# Shaping a nanobody interface against TonB

A leucine on a β-strand of the energy transducer TonB from Gracilimonas sp. marks the site considered here, lying against two aromatic rings of the starting nanobody. Around it are other nonpolar side chains and loops rich in acidic residues. All structures and binding effects described below are computed predictions, not measurements.

Target sequence: MNKSVLLIFLLTFIISCTNGNDNQVFEFIACTEQGAPIEFLKVTEKPTFANGEVIKENAAQYPEMARRNDIEGVVEVSFEITSNGEAHDVYISNGIGGGADETSLSVVQNSQFVPAKFKNNPQCVRTKASVLFELDNPDNVILSLEFND

Starting nanobody: QVQLQESGGGLVQAGGSLRLSCAASGRTFRFYNIGWFRQAPGKEREFVATVSRNDGSTVYADFVKGRFTLSRDNAKNMVYLQMNSLKPEDTAVYYCGAGLPSSGRSEAEDYQYWGQGTQVTVSS

Co-folded model of the target and the binder:
């Protein structure tokens, strides 16, 4: 086999598969016991929802108390995504009230995930979700994964 | 639904300055990250700068190295891109995008809503 044939296969594979994946490392907060110092770990794959997305539309119903009281905004939910893809240690880190905080907690607690990975090894990471409630679009509550920079 | 409109583009000589504006509709603008991208003819849209909805933090592409400054005024639903020391290589259509929070703010796929774009032309 000559070098030209090998180069063609490598170039084809790289073009098909390499959209930054092999060379990129991301830093996340490691899962830790409550009160422990913050530790960081590196991953090669960020977590996603089970379907591979990081945004879910129509993720919940807008609470009537929130709608009637003109409550809108972003609920921030802090949680761990375990190496098994489950939400763990879920709490509201910034709420807006009107039932939206409870709705957001529930939707995150009941979600399933593809975990973060380091070179195909699942990792447990702490991350954040944002749940957007908009009075101009009340039928579309949007859940997104928000990673710390 | 957020709607965006860019303005402030034009023709300028190399070394000059322009200030781009991104005006947004809707009271929910403040909940979105705002990014600037640019696209030259025959090239892909490339990241320029982004400002977080969360804490107003900014990230810049390496090729703007202290020449561009991004700022955000949520009370006016405006984001501004101050572009100084412009080079012919900065010639492109500049777009603003609005996206939900994620650690990925530097890819076009991180943004769900886009303006129509404004042309910037830097002559030699």
């Amino acid at each position: 086999m000559n070098k030209s044939v090998l180069l063609i296969f490598l170039l084809t594979f790289i073009i098909s598969c390499t959209n930054g994946n092999d060379n990129q490392v991301f830093e996340f907060i490691a899962c830790t016991e409550q009160g422990a110092p913050i530790e960081f770990l590196k991953v090669t794959e960020k977590p996603t929802f089970a379907n591979g997305e990081v945004i879910k539309e129509n993720a919940a119903q807008y609470p009537e108390m929130a709608r009637r009281n003109d409550i809108e905004g972003v609920v921030e939910v802090s949680f761990e995504i375990t190496s098994n893809g489950e939400a763990h240690d879920v709490y509201i880190s910034n709420g807006i009230g009107g039932g939206a905080d409870e709705t957001s907690l529930s939707v995150v607690q009941n979600s399933q995930f593809v975990p973060a990975k380091f070179k195909n090894n699942p990792q447990c990471v702490r991350t954040k979700a944002s749940v957007l409630f908009e009075l101009d679009n009340p039928d579309n509550v949007i859940l997104s994964l928000e990673f710390n920079d | 639904q957020v709607q965006l409109q860019e303005s402030g583009g034009g023709l300028v000589q190399a070394g000059g300055s322009l200030r781009l504006s991104c005006a947004a509709s809707g009271r929910t603008f403040r909940f979105y990250n705002i990014g600037w991208f640019r696209q030259a003819p025959g090239k892909e849209r490339e990241f320029v700068a982004t400002v977080s909805r969360n804490d107003g933090s900014t990230v810049y592409a390496d090729f703007v190295k202290g020449r561009f400054t991004l700022s955000r005024d949520n009370a006016k639903n405006m984001v501004y891109l101050q572009m100084n020391s412009l080079k012919p290589e900065d010639t492109a259509v500049y777009y603003c995008g609005a996206g939900l929070p994620s650690s990925g703010r530097s890819e076009a796929e991180d943004y769900q809503y886009w303006g129509q774009g404004t042309q910037v032309t830097v002559s030699s």

Numbering runs sequentially along each chain, without an antibody scheme. That leucine is target L132, and the rings are binder F31 and Y32 in CDR1. CDR2 reaches target V74, while CDR3 extends across target I55, I142 and F147.

## 1. T28S

Binder T28 lies against target E134 and hydrogen-bonds to it. The T28S mutant and the starting design are predicted to bind about equally well, so the start is retained. Serine preserves both interactions, although binder R27 loses its packing against target E72. The shared hydroxyl probably matters more than threonine's methyl group.

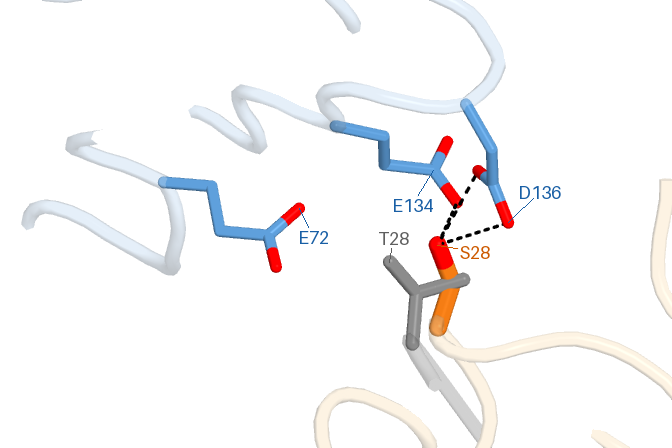
T28S near target E72, E134 and D136, with the old side chain in gray, the new one in orange and target residues in blue. Each close-up shows one of several predicted models, with close polar atoms joined by dashes; the discussion ignores those that don't recur across predictions.

## 2. G26K, T28S and S102G

T28S returns alongside substitutions at binder G26, which has no stable contact, and S102, which grazes target L145, E146 and F147. The mutant shows better predicted binding and becomes the best design so far.

In a shifted pose, binder K26 and S28 engage target D136, while G102 hydrogen-bonds through its backbone to target S130 and the backbone of F147. Binder P101 settles onto target V74 and L132, though some contacts disappear, including the salt bridge from binder R105 to target D149. Glycine may let CDR3 approach more closely, but the gain cannot be assigned to one substitution.

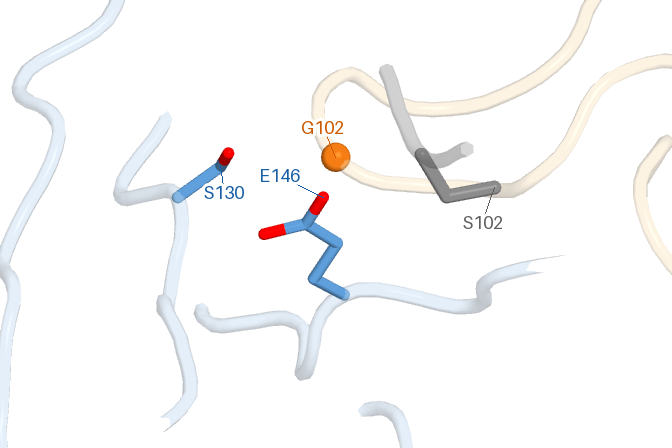
S102G beside target S130 and E146, with the old binder superposed on the new pose.

## 3. P101S

Binder P101 now rests on target V74 and L132 and makes a backbone hydrogen bond to target S144. Modelled binding after P101S moves downward, and proline stays. Serine finds no lasting partner, and the binder repositions, separating its L100 from target I55. Proline probably supplies both a nonpolar surface and a backbone constraint that serine lacks.

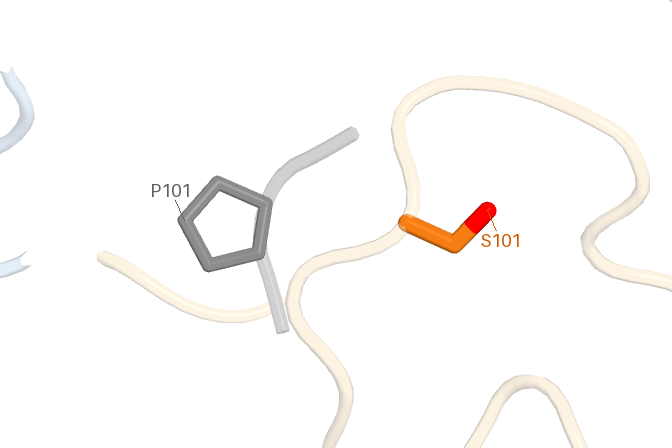
P101S, with the old binder superposed on the new pose and no target residue near enough to draw.

## 4. L100M and G102R

Binder L100 contacts target I55 and I142, while G102 makes its backbone bonds to target S130 and F147. Together, L100M and G102R are expected to lower affinity, and neither is kept. The pose changes, with methionine retaining both isoleucine contacts and adding target L132, while arginine loses the backbone bonds. Crowding at position 102 is a plausible cause, though methionine's effect is not isolated.

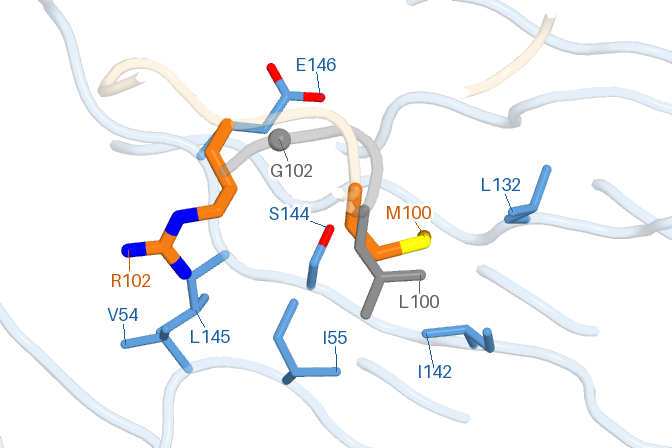
L100M and G102R among target V54, I55, L132, I142, S144, L145 and E146, with the old binder superposed on the new pose.

## 5. F31N, R105N and S106D

Binder F31 covers target E72, G73 and L132, whereas R105 and S106 only brush target D149. Compared with the best design so far, this mutant is predicted to bind far more weakly and is discarded.

In the altered pose, binder N31 touches only target V74, and CDR1 loses its R27 salt bridge to target E72 and part of its hold on target D136. Neither new CDR3 residue makes a stable contact. Losing the aromatic ring is a likely cause, but the added net negative charge may also suit this acidic surface poorly.

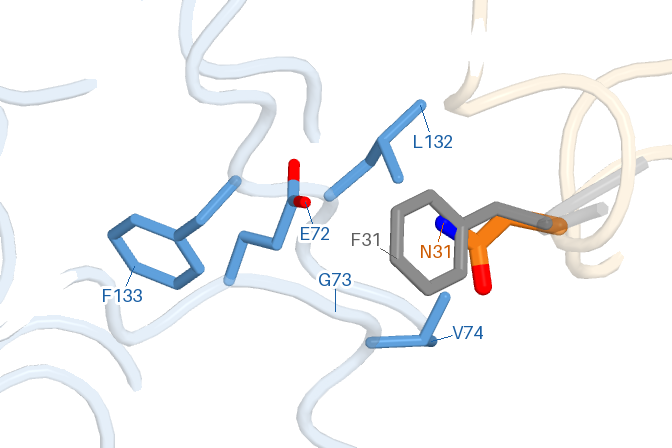
F31N beside target E72, G73, V74, L132 and F133.

## 6. Y32A and S106K

Binder Y32 lies across target L132 and E134 and hydrogen-bonds to the latter, while binder S106 is peripheral. The mutant shows much poorer predicted binding and is set aside. No reliable pose emerges, so new contacts cannot be described. Alanine removes both a packing ring and a hydroxyl, which could explain the loss, although S106K may contribute.

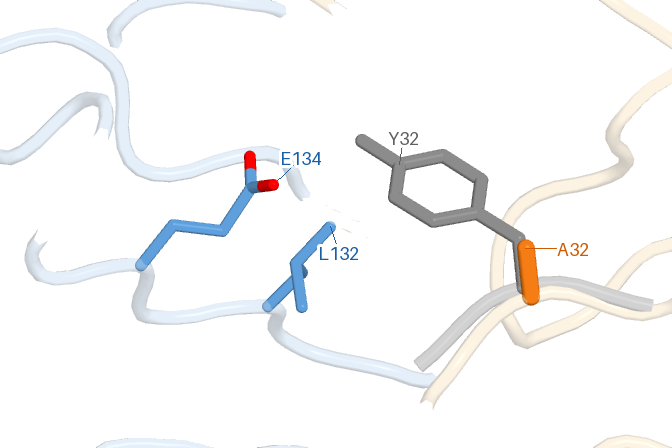
Y32A near target L132 and E134, with the mutant superposed on the earlier pose.

## 7. P101H and E107H

Histidines replace binder P101, seated on target V74 and L132, and binder E107, which has no consistent partner. Computed binding moves downward, so both substitutions are dropped. Binder H101 hydrogen-bonds to the backbone of target L145 but gives up proline's packing, and H107 remains unengaged. The pose shifts, and binder Y32 loses its hydrogen bond to target E134. A new polar contact apparently cannot replace proline's fit.

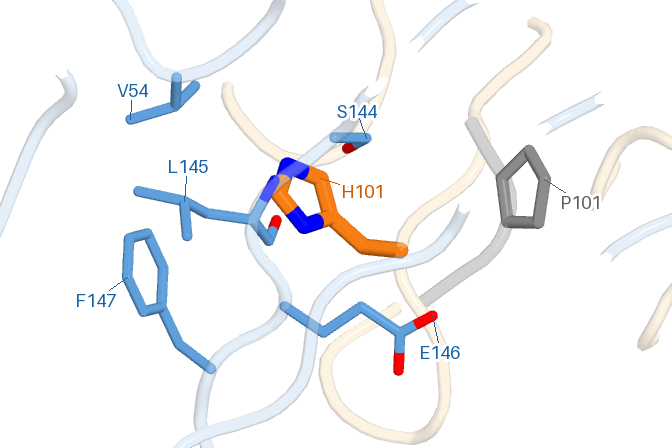
P101H near target V54, S144, L145, E146 and F147, with the old binder superposed on the new pose.

## 8. S103R

Binder S103 makes only glancing contact with target F147. S103R is expected to leave affinity essentially intact and is not adopted here. Arginine reaches target I55, and binder R105 regains its salt bridge to target D149. The contacts do not explain why these additions bring no clear benefit.

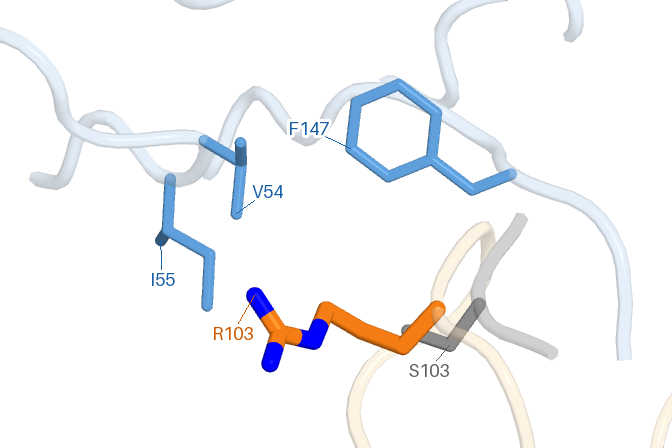
S103R beside target V54, I55 and F147.

## 9. D110E

Binder D110 sits near target D149, another negative charge. The D110E mutant is predicted to bind about as well as the best design so far, which is retained. Glutamate makes no stable target contact, and binder R105 again pairs with target D149. Easing this apparent repulsion seems to count for little in this setting.

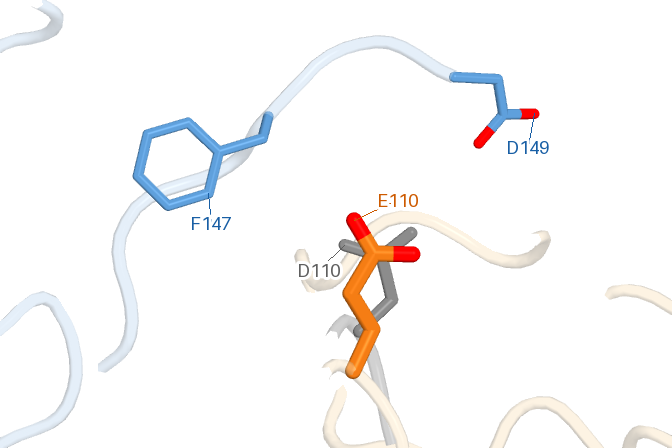
D110E near target F147 and D149.

## 10. P101T and G102L

These substitutions replace the binder proline on target V74 and L132 and the glycine bonded to target S130 and F147. The mutant shows poorer modelled binding and is not carried forward. Binder T101 only skims the target, while L102 packs against and hydrogen-bonds to target E146. The rearrangement resembles those seen with P101S and P101H, with binder L100 leaving target I55 and binder R53 gaining target S130 and E146. This suggests a common response to losing proline.

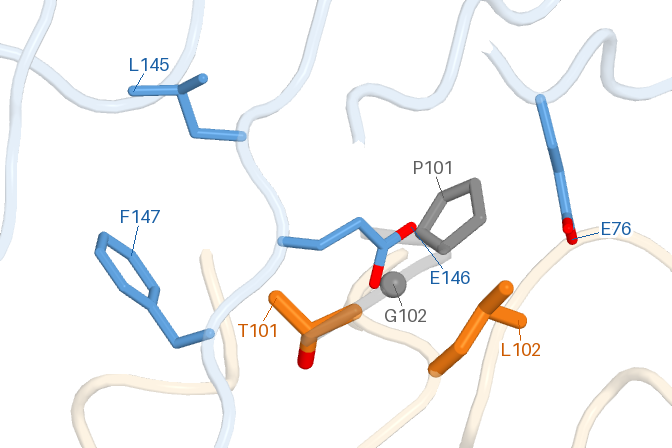
P101T and G102L near target E76, L145, E146 and F147, with the old binder superposed on the new pose.

## 11. R53W

In CDR2, binder R53 lies against target V74 and forms a salt bridge with target E76. Predicted binding after R53W moves upward, making this the best design so far. Tryptophan keeps the valine contact without the salt bridge, and backbone bonds from binder P101 and G102 to target S144 and F147, respectively, are lost. A broad aromatic face may cover the valine better, although the contacts alone do not account for the gain.

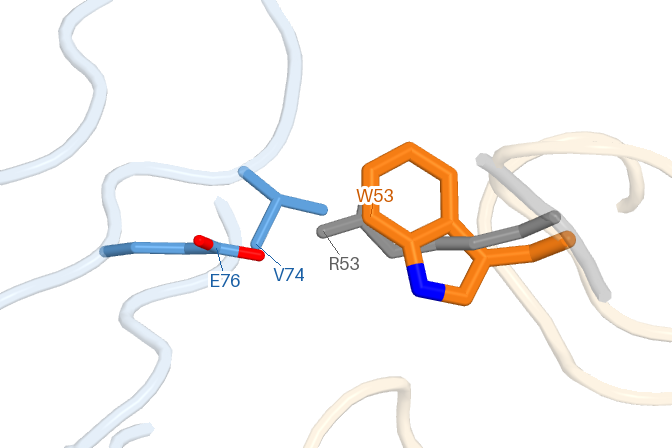
R53W beside target V74 and E76.

## 12. G102H

Binder G102 now lies loosely against target S130 and the stretch from S144 to F147. G102H is expected to lower affinity, so glycine remains. Histidine makes only marginal contacts, and binder S28 loses its packing against target D136. As with arginine and leucine, a bulky side chain may restrict the loop without offering enough in return.

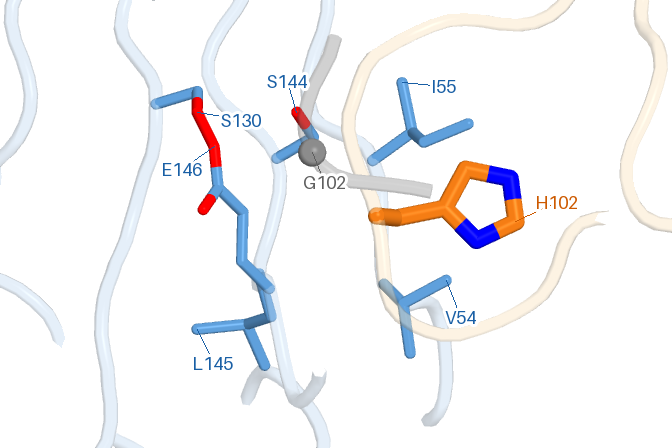
G102H among target V54, I55, S130, S144, L145 and E146.

## 13. P101I

Binder P101 at this stage contacts target V74 and S130. Against the best design so far, the P101I mutant is predicted to bind far more weakly and is rejected. Isoleucine scarcely reaches either residue, and the shifted pose detaches binder K26 and R27 from target D136. Hydrophobicity alone therefore seems insufficient, pointing to the importance of proline's ring geometry.

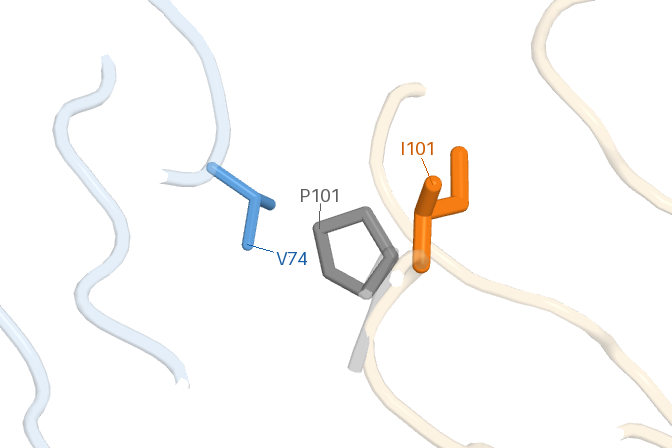
P101I near target V74, with the old binder superposed on the new pose.

## 14. S103R and Q112K

Binder S103 currently lacks a stable partner, and binder Q112 rests against target I55. The double mutant shows better predicted binding and becomes the best design so far.

Binder R103 packs against target V54 and S144 and hydrogen-bonds to the backbone of target L145, while binder K112 forms a salt bridge with target E57. Long, positive side chains plausibly suit this acidic region. S103R alone is neutral before R53W is introduced, so the gain could reflect Q112K, the changed background or the combination.

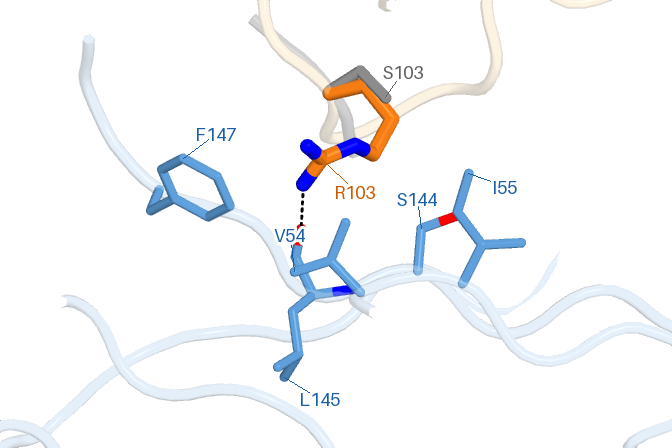
S103R among target V54, I55, S144, L145 and F147.

## 15. D110E

Binder D110 now has no persistent target contact and is no longer close to target D149. Modelled binding after D110E moves upward, and the substitution is kept. Both E110 and E107 of the binder now pack against target F147. Glutamate's extra methylene may provide the necessary reach in the altered CDR3, which would explain why the same substitution is neutral in mutant 9.

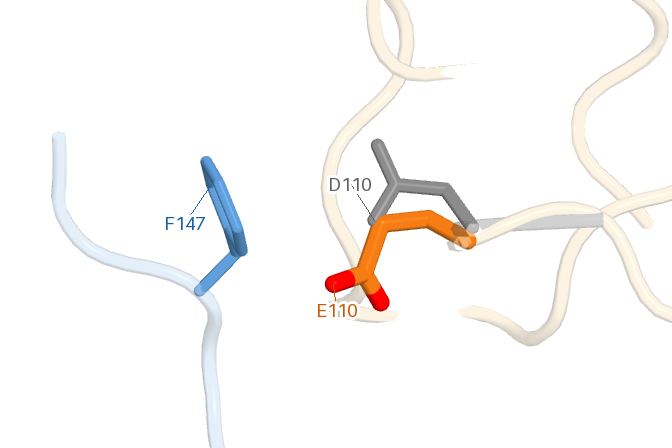
D110E beside target F147.

## 16. R27F, R30N and Y32I

Binder R27 and R30 form salt bridges with target E72, and R27 also makes a backbone hydrogen bond to target D136. Binder Y32 still engages target L132 and E134. Replacing all three is expected to lower affinity sharply, and the mutant is discarded. Its placement on the target is too uncertain to interpret. Lost charge pairing and the missing tyrosine are both plausible causes and cannot be separated.

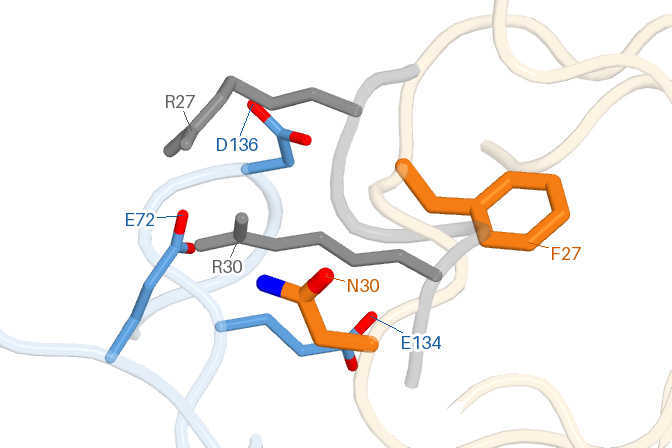
R27F and R30N near target E72, E134 and D136, with the mutant superposed on the earlier pose.

## What the predictions favor

The best design overall is mutant 15, carrying G26K, T28S, R53W, S102G, S103R, D110E and Q112K. It is predicted to bind far better than the start, with a confidently modelled interface.

Final nanobody: QVQLQESGGGLVQAGGSLRLSCAASKRSFRFYNIGWFRQAPGKEREFVATVSWNDGSTVYADFVKGRFTLSRDNAKNMVYLQMNSLKPEDTAVYYCGAGLPGRGRSEAEEYKYWGQGTQVTVSS

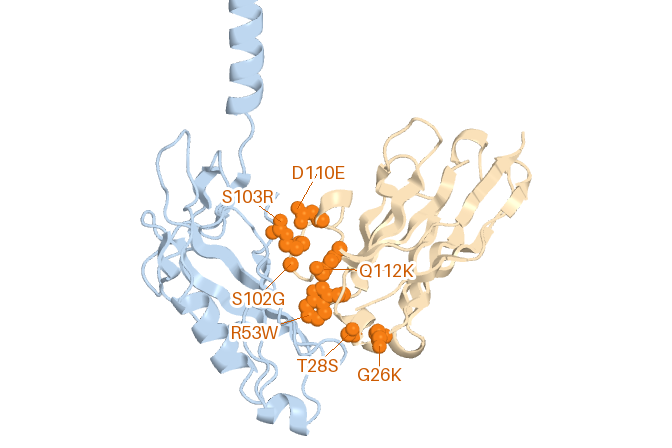
The final complex, with the target in pale blue, the binder in pale orange and side chains that differ from the start as orange spheres.

The predictions favor aromatic cover for target V74 and L132, supplied by binder F31, Y32 and W53, with binder L100 against target I55 and I142. At the acidic rim, they favor positive or hydrogen-bonding partners: binder R27 and R30 for target E72, a small hydroxyl side chain at binder position 28 for target E134 and D136, and binder K112 for target E57. Long side chains at binder positions 103, 107 and 110 gather around target F147, although the value of R103 and E110 appears to depend on the surrounding sequence.

Within CDR3, the preferred pair is proline at 101, fitted against target V74, S130 and L132, and glycine at 102, whose backbone bonds to that of target F147 in the final complex. The predictions argue against replacing this proline, adding bulk at the glycine, or stripping CDR1 of an aromatic ring, a change tested only in combination but accompanied each time by a large loss in predicted binding.